The target is a MOSC domain-containing protein. The site addressed here is a patch of loops and short helices that mixes nonpolar side chains with many lysines and arginines, and the binder, an 89-residue miniprotein, meets it mainly with a β-sheet. All structures and binding effects below are computed predictions, not experimental measurements.

Target sequence: MMKISKLYKYPIKSLTPLESDSLDLNKFGYINGDRLFGFRFQNAGDRDNYEWQRKTSFAALMHMPQIAKLKVDFNEQTKILIVKNNEEIIIESHIDLNRSEIETNFTNFVLETDRSLIEKFPERFPFMLIGGEDHAHFHDGKDGGVTLHSQESLNDLNKKIGYEIDHQRFRSNIIIEGIEPWEEFNWIGKQIVINNLNFRVEKPVTRCLAINCNPEDGTRDKNVLKSMLDFQDKKPPEFSVKLIPLNNAGKISVGDPVHIS

Starting binder sequence: NKYVLYDGDSKKLKESESDDSKEIVKAFLKVMKEVKEEDDIDEFFIINPDDSKLFHIVIDDDTLYYQDNNNKLYDVDIDDEDEVTEVIN

Predicted starting complex, target first:
């Protein structure tokens, strides 16, 4: 039977996920704590401006793949952010009270991995950590949303491209199991129901350069985009579907059945 | 050779077939600039389906970031058509 197998949220844009047994939708239709923060370039706006901006205003995997090697642990109750480079803690700070320290240490990491950035774009640094308001989000798409793929689609993708890649390259919130490969793409334009919550299946997710980044070390180790081109009819590669929550509050959990409405 | 330009949501924007790649790049740059200005879209793909070549492109102000077919990332001045043409080939 179709059910949720894994749930993820990504507290900070482009940084590593937190796996969870459940996700809450807030009153704005966003997953609580998902892309709630971002490291924005210094010159991209005032500190109190949380309006959505495109990913080119932020540290993001597409143009700064090195940030993939940072491992994030975030305690939502204490608000303590821990960021590790390999096994070295480079940030251990309260995300609301210690932003200056977080910004400095994140900026130092980025500039140590690519020293040319400060010479080329001095006005961008140090990064500014923004967010923390329930109505603000830093998803790549302006309308936000919730992304879903099936384990069966990932398994078939790996078979067709001839090598194994991890689901983390796709950064979905919901992984489901118990369907035919790629069947979630047939749901586009329809609704699904999870724990009495309704979601419109809005569109496929077109993948960008970020999926070529190895989530373990931040290198562009595989050309996943090109490998997918060959089996997806020579069109821009697509993986995962975008869901728009139709109920403004509620909870989904690992093991919840998924139904086509 | 045939090249197809898509936006970041896989919508086809233009296709062009020419022996002169500079003419194709010039036409595609014009479309990308128009779409960026009019629709606030800054992410694109250029695909040569016959050679299975894919170029992922993001425009940030006057800087064009792109990934070549060998998974290497570059940044170029979007107004330097010769440099853009050299890289997309």
């Amino acid at each position: 039977m179709m059910k949720i197998s894994k749930l993820y949220k990504y507290p900070i844009k482009s940084l590593t996920p937190l796996e969870s047994d459940s996700l809450d939708l807030n009153k704005f239709g966003y997953i609580n704590g998902d892309r709630l923060f971002g490291f924005r370039f210094q010159n991209a706006g005032d500190r109190d401006n949380y309006e959505w901006q495109r990913k080119t205003s932020f540290a993001a995997l597409m143009h700064m793949p090195q940030i993939a090697k940072l491992k994030v642990d975030f305690n939502e109750q204490t608000k303590i952010l821990i960021v590790k480079n390999n096994e070295e803690i480079i940030i251990e700070s309260h995300i609301d009270l210690n932003r200056s320290e977080i910004e400095t240490n994140f900026t130092n990491f980025v500039l140590e991995t690519d020293r040319s950035l400060i010479e080329k774009f001095p006005e961008r640094f140090p990064f500014m950590l923004i967010g923390g308001e329930d109505h603000a989000h830093f998803h790549d798409g302006k309308d936000g949303g919730v992304t879903l793929h099936s384990q069966e689609s990932l398994n078939d993708l790996n078979k067709k491209i001839g090598y194994e890649i991890d689901h983390q390259r796709f950064r979905s919130n919901i992984i489901i199991e118990g369907i035919e490969p790629w069947e979630e793409f047939n749901w586009i334009g329809k609704q699904i129901v999870i724990n009495n919550l309704n979601f419109r299946v809005e569109k496929p997710v077109t993948r960008c350069l970020a999926i070529n980044c190895n989530p373990e070390d931040g290198t562009r180790d595989k050309n996943v985009l090109k490998s997918m081109l060959d089996f997806q009819d020579k069109k821009p590669p697509e993986f995962s579907v975008k869901l728009i929550p139709l109920n403004n509050a509620g909870k989904i959990s690992v093991g919840d059945p998924v139904h086509i409405s | 050779n045939k090249y197809v330009l898509y936006d970041g949501d896989s919508k086809k924007l233009k296709e062009s077939e020419s022996d002169d790649s500079k003419e194709i790049v010039k036409a595609f740059l014009k479309v990308m600039k128009e779409v960026k200005e009019e629709d606030d879209i800054d992410e694109f793909f250029i695909i040569n389906p016959d050679d299975s070549k894919l170029f992922h492109i993001v425009i940030d102000d006057d800087t064009l970031y792109y990934q070549d077919n060998n998974n290497k990332l570059y940044d170029v001045d979007i107004d330097d058509e010769d440099e853009v043409t050299e890289v997309i080939n």

Each variant is built on, and compared with, the baseline, meaning the best design so far. Mutations are always in the binder.

## Variant 1: Gln67Asn

Gln67, on the binder's fifth strand, rests against target Leu209. The Gln67Asn change is predicted to help binding, and it enters the baseline. The shorter amide holds no steady contact. Elsewhere, binder Ser52 gains a backbone hydrogen bond to target Lys226 and binder Leu64 meets target His63, while binder Asn71 loses its bond to target Asn212. The benefit may come from the sheet settling differently.

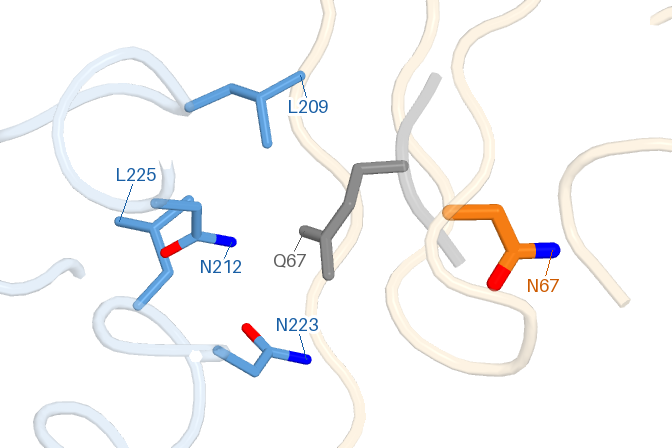
Gln67Asn near target Leu209, Asn212, Asn223 and Leu225, with the old side chain gray, the new one orange and target residues blue. Only one of the repeated predictions is pictured each time, with dashes for its possible hydrogen bonds; a bond that most other predictions lack is treated as absent in the text.

## Variant 2: Tyr6Trp, Lys36Tyr, His56Ile

Tyr6, on the first strand, lies against target Pro236; helical Lys36 sits near the like charge of target Arg54; and His56, on the fourth strand, contacts target Cys208. When these mutations are introduced into the baseline, predicted binding is greatly weakened. No reliable bound arrangement emerges, and the loss cannot be assigned to any one of them.

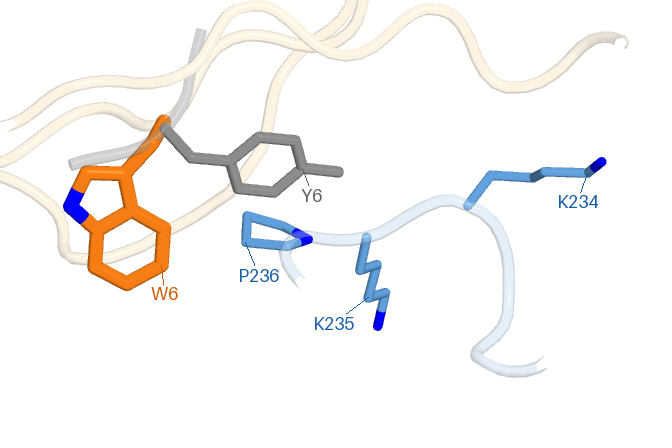
Tyr6Trp overlaid on the baseline pose, beside target Lys234, Lys235 and Pro236.

## Variant 3: Ser10Ile

Ser10, in a loop, hydrogen-bonds to target Thr206 and Glu238 and touches Pro236. One would expect the Ser10Ile variant to bind much more weakly than the baseline. Its placement on the target becomes uncertain. Isoleucine lacks the hydroxyl and is probably too bulky for this polar niche.

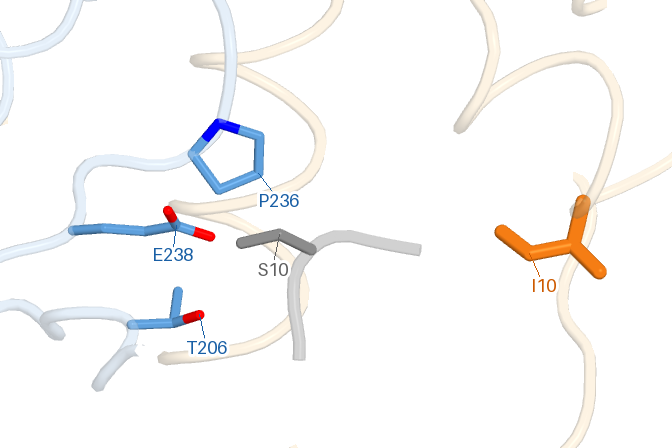
Ser10Ile overlaid on the baseline pose, with target Thr206, Pro236 and Glu238.

## Variant 4: Asp9Leu, Glu43Ser, Asp68Arg

Asp9 and Glu43 form salt bridges with target Lys203 and Lys55, respectively, while Asp68 only grazes target Asn223 and Lys226. With all three mutations, predicted binding declines sharply, and no dependable complex is modelled. Removing three acids and adding an arginine plausibly spoils the charge match with this basic surface, though the individual effects are unresolved.

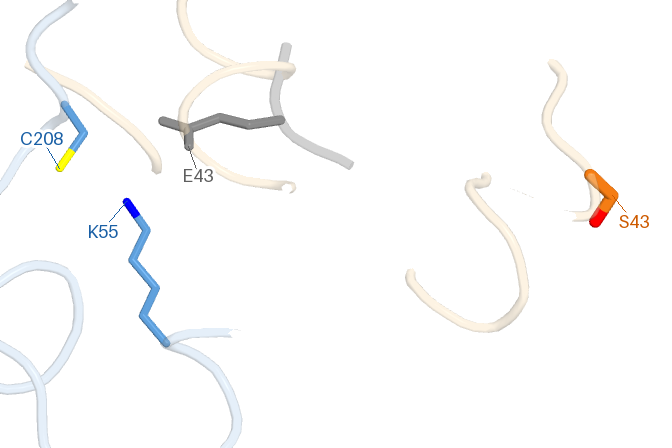
Glu43Ser overlaid on the baseline pose, near target Lys55 and Cys208.

## Variant 5: Ile47Leu

Ile47, on the third strand, nestles among target Leu229, Lys234, Lys235 and Pro236. Applied to the baseline, Ile47Leu is predicted to disfavor binding. Leucine loses Lys234 but keeps the other neighbors. Since the two side chains are the same size, shape likely matters, and isoleucine's β-branching also suits a strand.

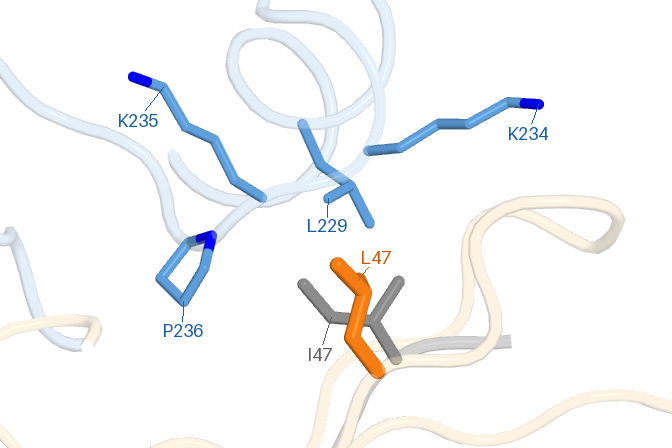
Ile47Leu among target Leu229, Lys234, Lys235 and Pro236.

## Variant 6: Leu73Phe

Leu73, on the sixth strand, touches target His63 and Leu209. The Leu73Phe change hurts modelled binding. The ring reaches the same partners and no others, while binder Leu64 leaves His63 and binder Tyr66 loses a hydrogen bond to target Asn212. The extra bulk may displace its neighbors.

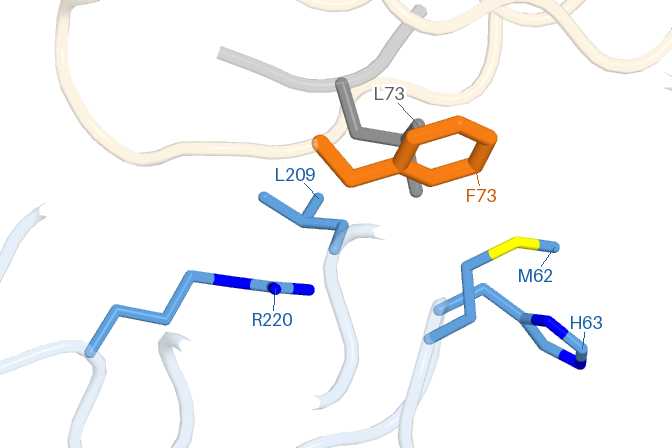
Leu73Phe with target Met62, His63, Leu209 and Arg220.

## Variant 7: Asp40Arg, Pro49Gln, Val58Thr

Asp40 pairs with target Arg54, Pro49 leans on target Lys234 from a loop, and Val58 covers target Thr56 and Met62. When these mutations are introduced, computed binding is weakened. Arg40 finds no steady partner and Thr58 only brushes the surface, although Gln49 hydrogen-bonds to the Lys234 backbone. The lost salt bridge and looser packing may outweigh that gain.

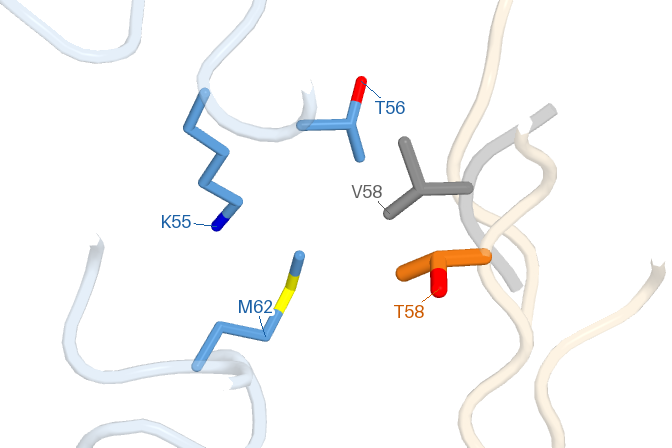
Val58Thr beside target Lys55, Thr56 and Met62.

## Variant 8: Tyr6Lys

Tyr6 sets its ring against target Pro236. One would expect the Tyr6Lys variant to bind far more weakly than the baseline. The prediction yields no convincing docked position. Lysine probably both sacrifices the ring-to-proline packing and brings positive charge near target Lys234 and Lys235.

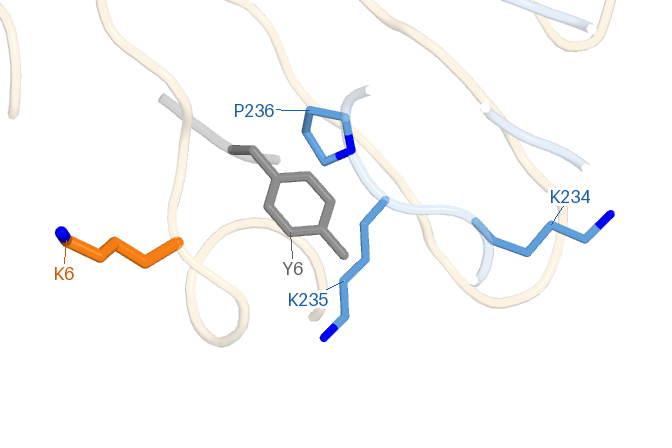
Tyr6Lys overlaid on the baseline pose, next to target Lys234, Lys235 and Pro236.

## Variant 9: Asn71Thr

In the baseline, Asn71 on the sixth strand makes only glancing contact with target Asn212 and Arg220. With Asn71Thr, predicted binding declines. Threonine skims target Leu209 and Arg220, while binder Tyr66 lets go of Leu209 and Asn212, and binder Leu64 of His63. The cost may be indirect, arising along the neighboring strand.

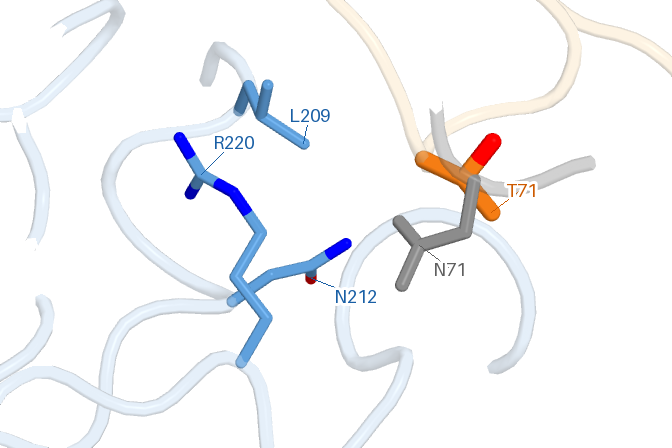
Asn71Thr near target Leu209, Asn212 and Arg220.

## Variant 10: Phe45Trp, Ile47Trp, Lys53Trp

Phe45 lies on target Thr206 and Pro236, Ile47 sits between target Leu229 and Pro236, and Lys53 just reaches target Lys226 and Leu229. Together, the mutations are predicted to disfavor binding strongly. The binder has no well-defined place on the target. Three large indoles may overcrowd this region, but none is tested alone.

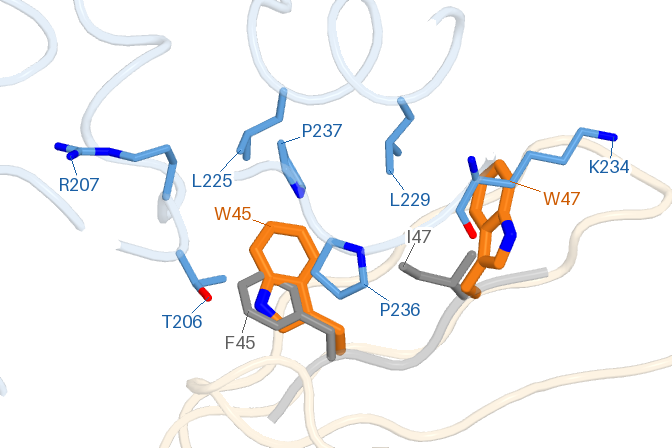
Ile47Trp and Phe45Trp with target Thr206, Arg207, Leu225, Leu229, Lys234, Pro236 and Pro237.

## Variant 11: His56Phe

His56 contacts target Cys208. The His56Phe change is about neutral for predicted binding, so the baseline stands. Phenylalanine keeps Cys208 and adds target Met62, Leu209 and Leu225, but binder Gly8 loses a backbone hydrogen bond to target Thr206 and binder Val58 leaves target Thr56. These gains and losses may cancel.

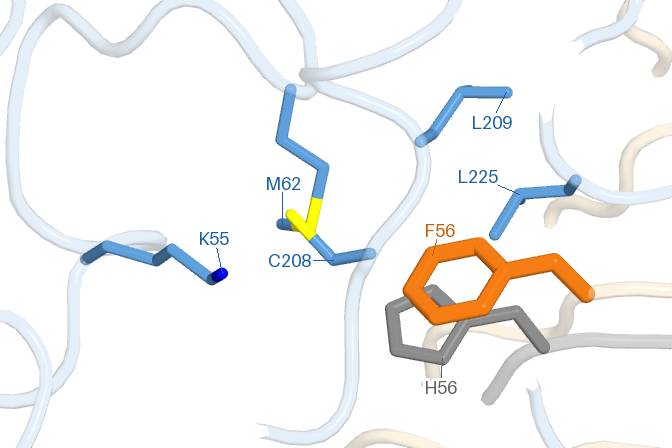
His56Phe among target Lys55, Met62, Cys208, Leu209 and Leu225.

## Variant 12: Pro49Ser

Pro49 rests on target Lys234. When Pro49Ser is introduced, modelled binding is severely weakened, and no trustworthy arrangement is found. Proline may supply both packing and loop rigidity. The earlier variant containing Gln49 still docks, perhaps because its hydrogen bonding partly compensates.

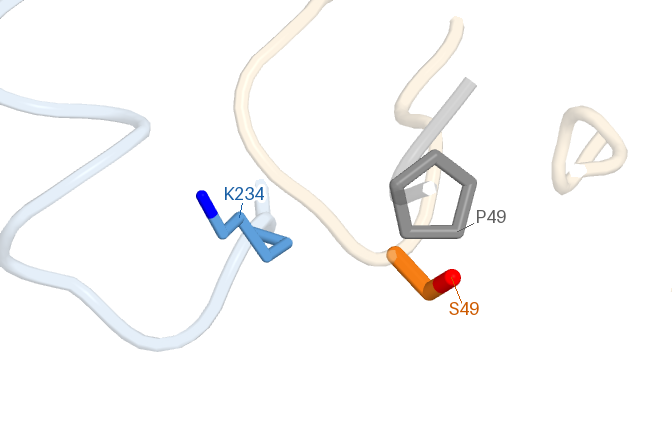
Pro49Ser overlaid on the baseline pose, beside target Lys234.

## Variant 13: Tyr6Leu, Lys36Leu, Phe45Tyr

Tyr6 and Phe45 both touch target Pro236, Phe45 also meets target Thr206, and Lys36 lies near target Arg54. One would expect this variant to bind much more weakly than the baseline. Leu6 and Tyr45 keep those contacts, Tyr45 adds a hydrogen bond to the target's Arg207 backbone, and Leu36 makes no lasting contact. However, binder Ser10 loses its bond to target Glu238, and binder Glu43 its salt bridge to target Lys55. A shift in seating may be responsible, with no single mutation identifiable as the cause.

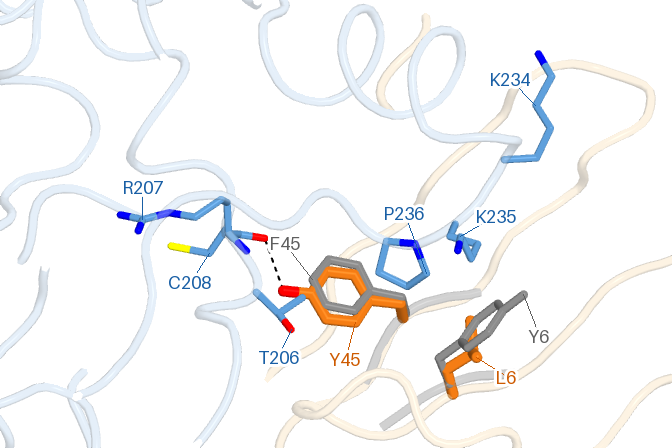
Phe45Tyr and Tyr6Leu with target Thr206, Arg207, Cys208, Lys234, Lys235 and Pro236.

## Variant 14: Lys36Tyr, Leu54Ile, His56Tyr

Lys36 is close to target Arg54, Leu54 contacts target Leu229 and Pro237, and His56 touches target Cys208. With these mutations, predicted binding improves, and all three join the baseline. Tyr36 removes a like-charge pairing, though it only grazes Arg54. Ile54 extends its packing to target Leu225 and Lys226. Tyr56 covers target Met62, Cys208 and Leu209 and hydrogen-bonds to target Lys55, a bond phenylalanine does not make. Any of these could contribute.

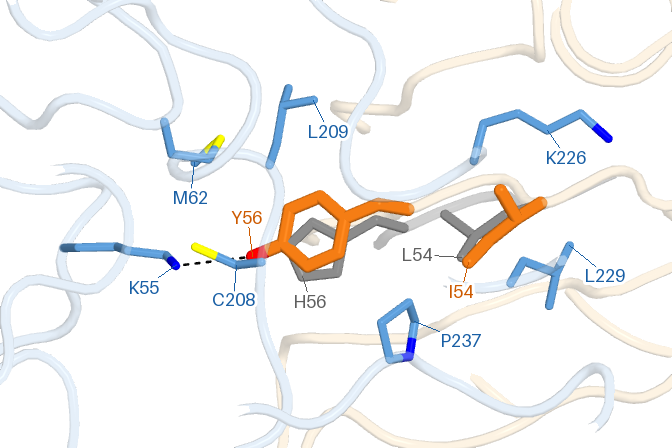
His56Tyr and Leu54Ile with target Lys55, Met62, Cys208, Leu209, Lys226, Leu229 and Pro237.

## Variant 15: Tyr66Ile

Tyr66, on the fifth strand, has no persistent target contact in the current baseline. Tyr66Ile is predicted to favor binding and is kept. Isoleucine makes no steady contact either, but binder Tyr36 now hydrogen-bonds to target Arg54 and binder Glu43 packs against target Lys55, while binder Leu73 leaves target His63. Local contacts do not explain the gain; an effect on the sheet is possible.

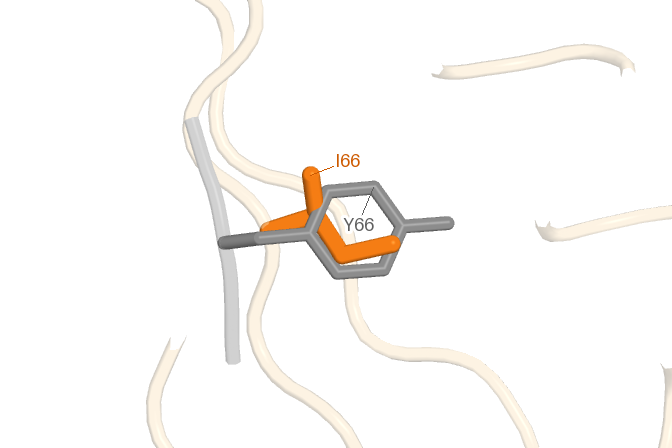
Tyr66Ile, with no target residue close enough to be drawn.

## What the predictions favor

The best design carries Lys36Tyr, Leu54Ile, His56Tyr, Tyr66Ile and Gln67Asn. Its interface is confidently modelled, and its predicted binding is far better than at the start.

Final binder sequence: NKYVLYDGDSKKLKESESDDSKEIVKAFLKVMKEVYEEDDIDEFFIINPDDSKIFYIVIDDDTLYINDNNNKLYDVDIDDEDEVTEVIN

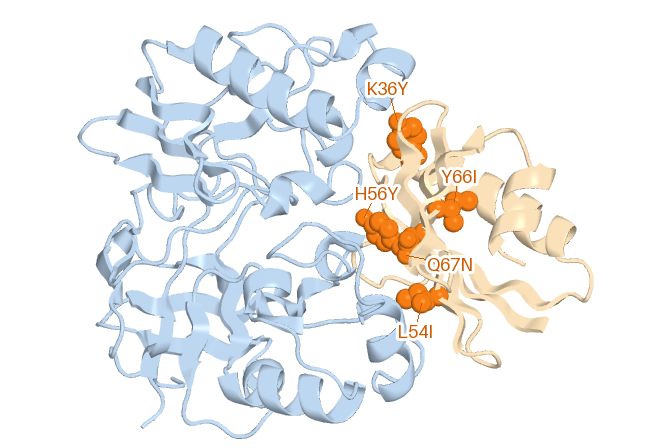
The final complex, with the target pale blue, the binder pale orange and side chains that differ from the start as orange spheres.

The predictions favor close-fitting packing around target Pro236, Leu229 and Lys234, supplied by binder Tyr6, Phe45, Ile47, Pro49 and Ile54. Binder Ser10 provides a small hydroxyl between target Thr206 and Glu238. Binder position 56 accommodates an aromatic ring over target Cys208 and Leu209, with tyrosine also reaching Lys55. Further along the sheet, Ile66, Asn67, Asn71 and Leu73 are each preferred to the alternative examined.

Around this core, the favored design meets positive charge with acids: binder Asp9 pairs with target Lys203, Asp40 and Asp42 with Arg54, Glu43 with Lys55, Asp60 with Arg124, and Asp75 with Lys120. Neutral Tyr36 also engages Arg54. None of these pairings is tested alone.

The predictions argue against placing positive charge beside the target's lysines and arginines, stripping away acids, crowding the Pro236 region with tryptophans, or replacing Tyr6, Ser10 or Pro49. Even conservative swaps such as Ile47Leu can cost predicted affinity, and additional contacts do not by themselves make a better design.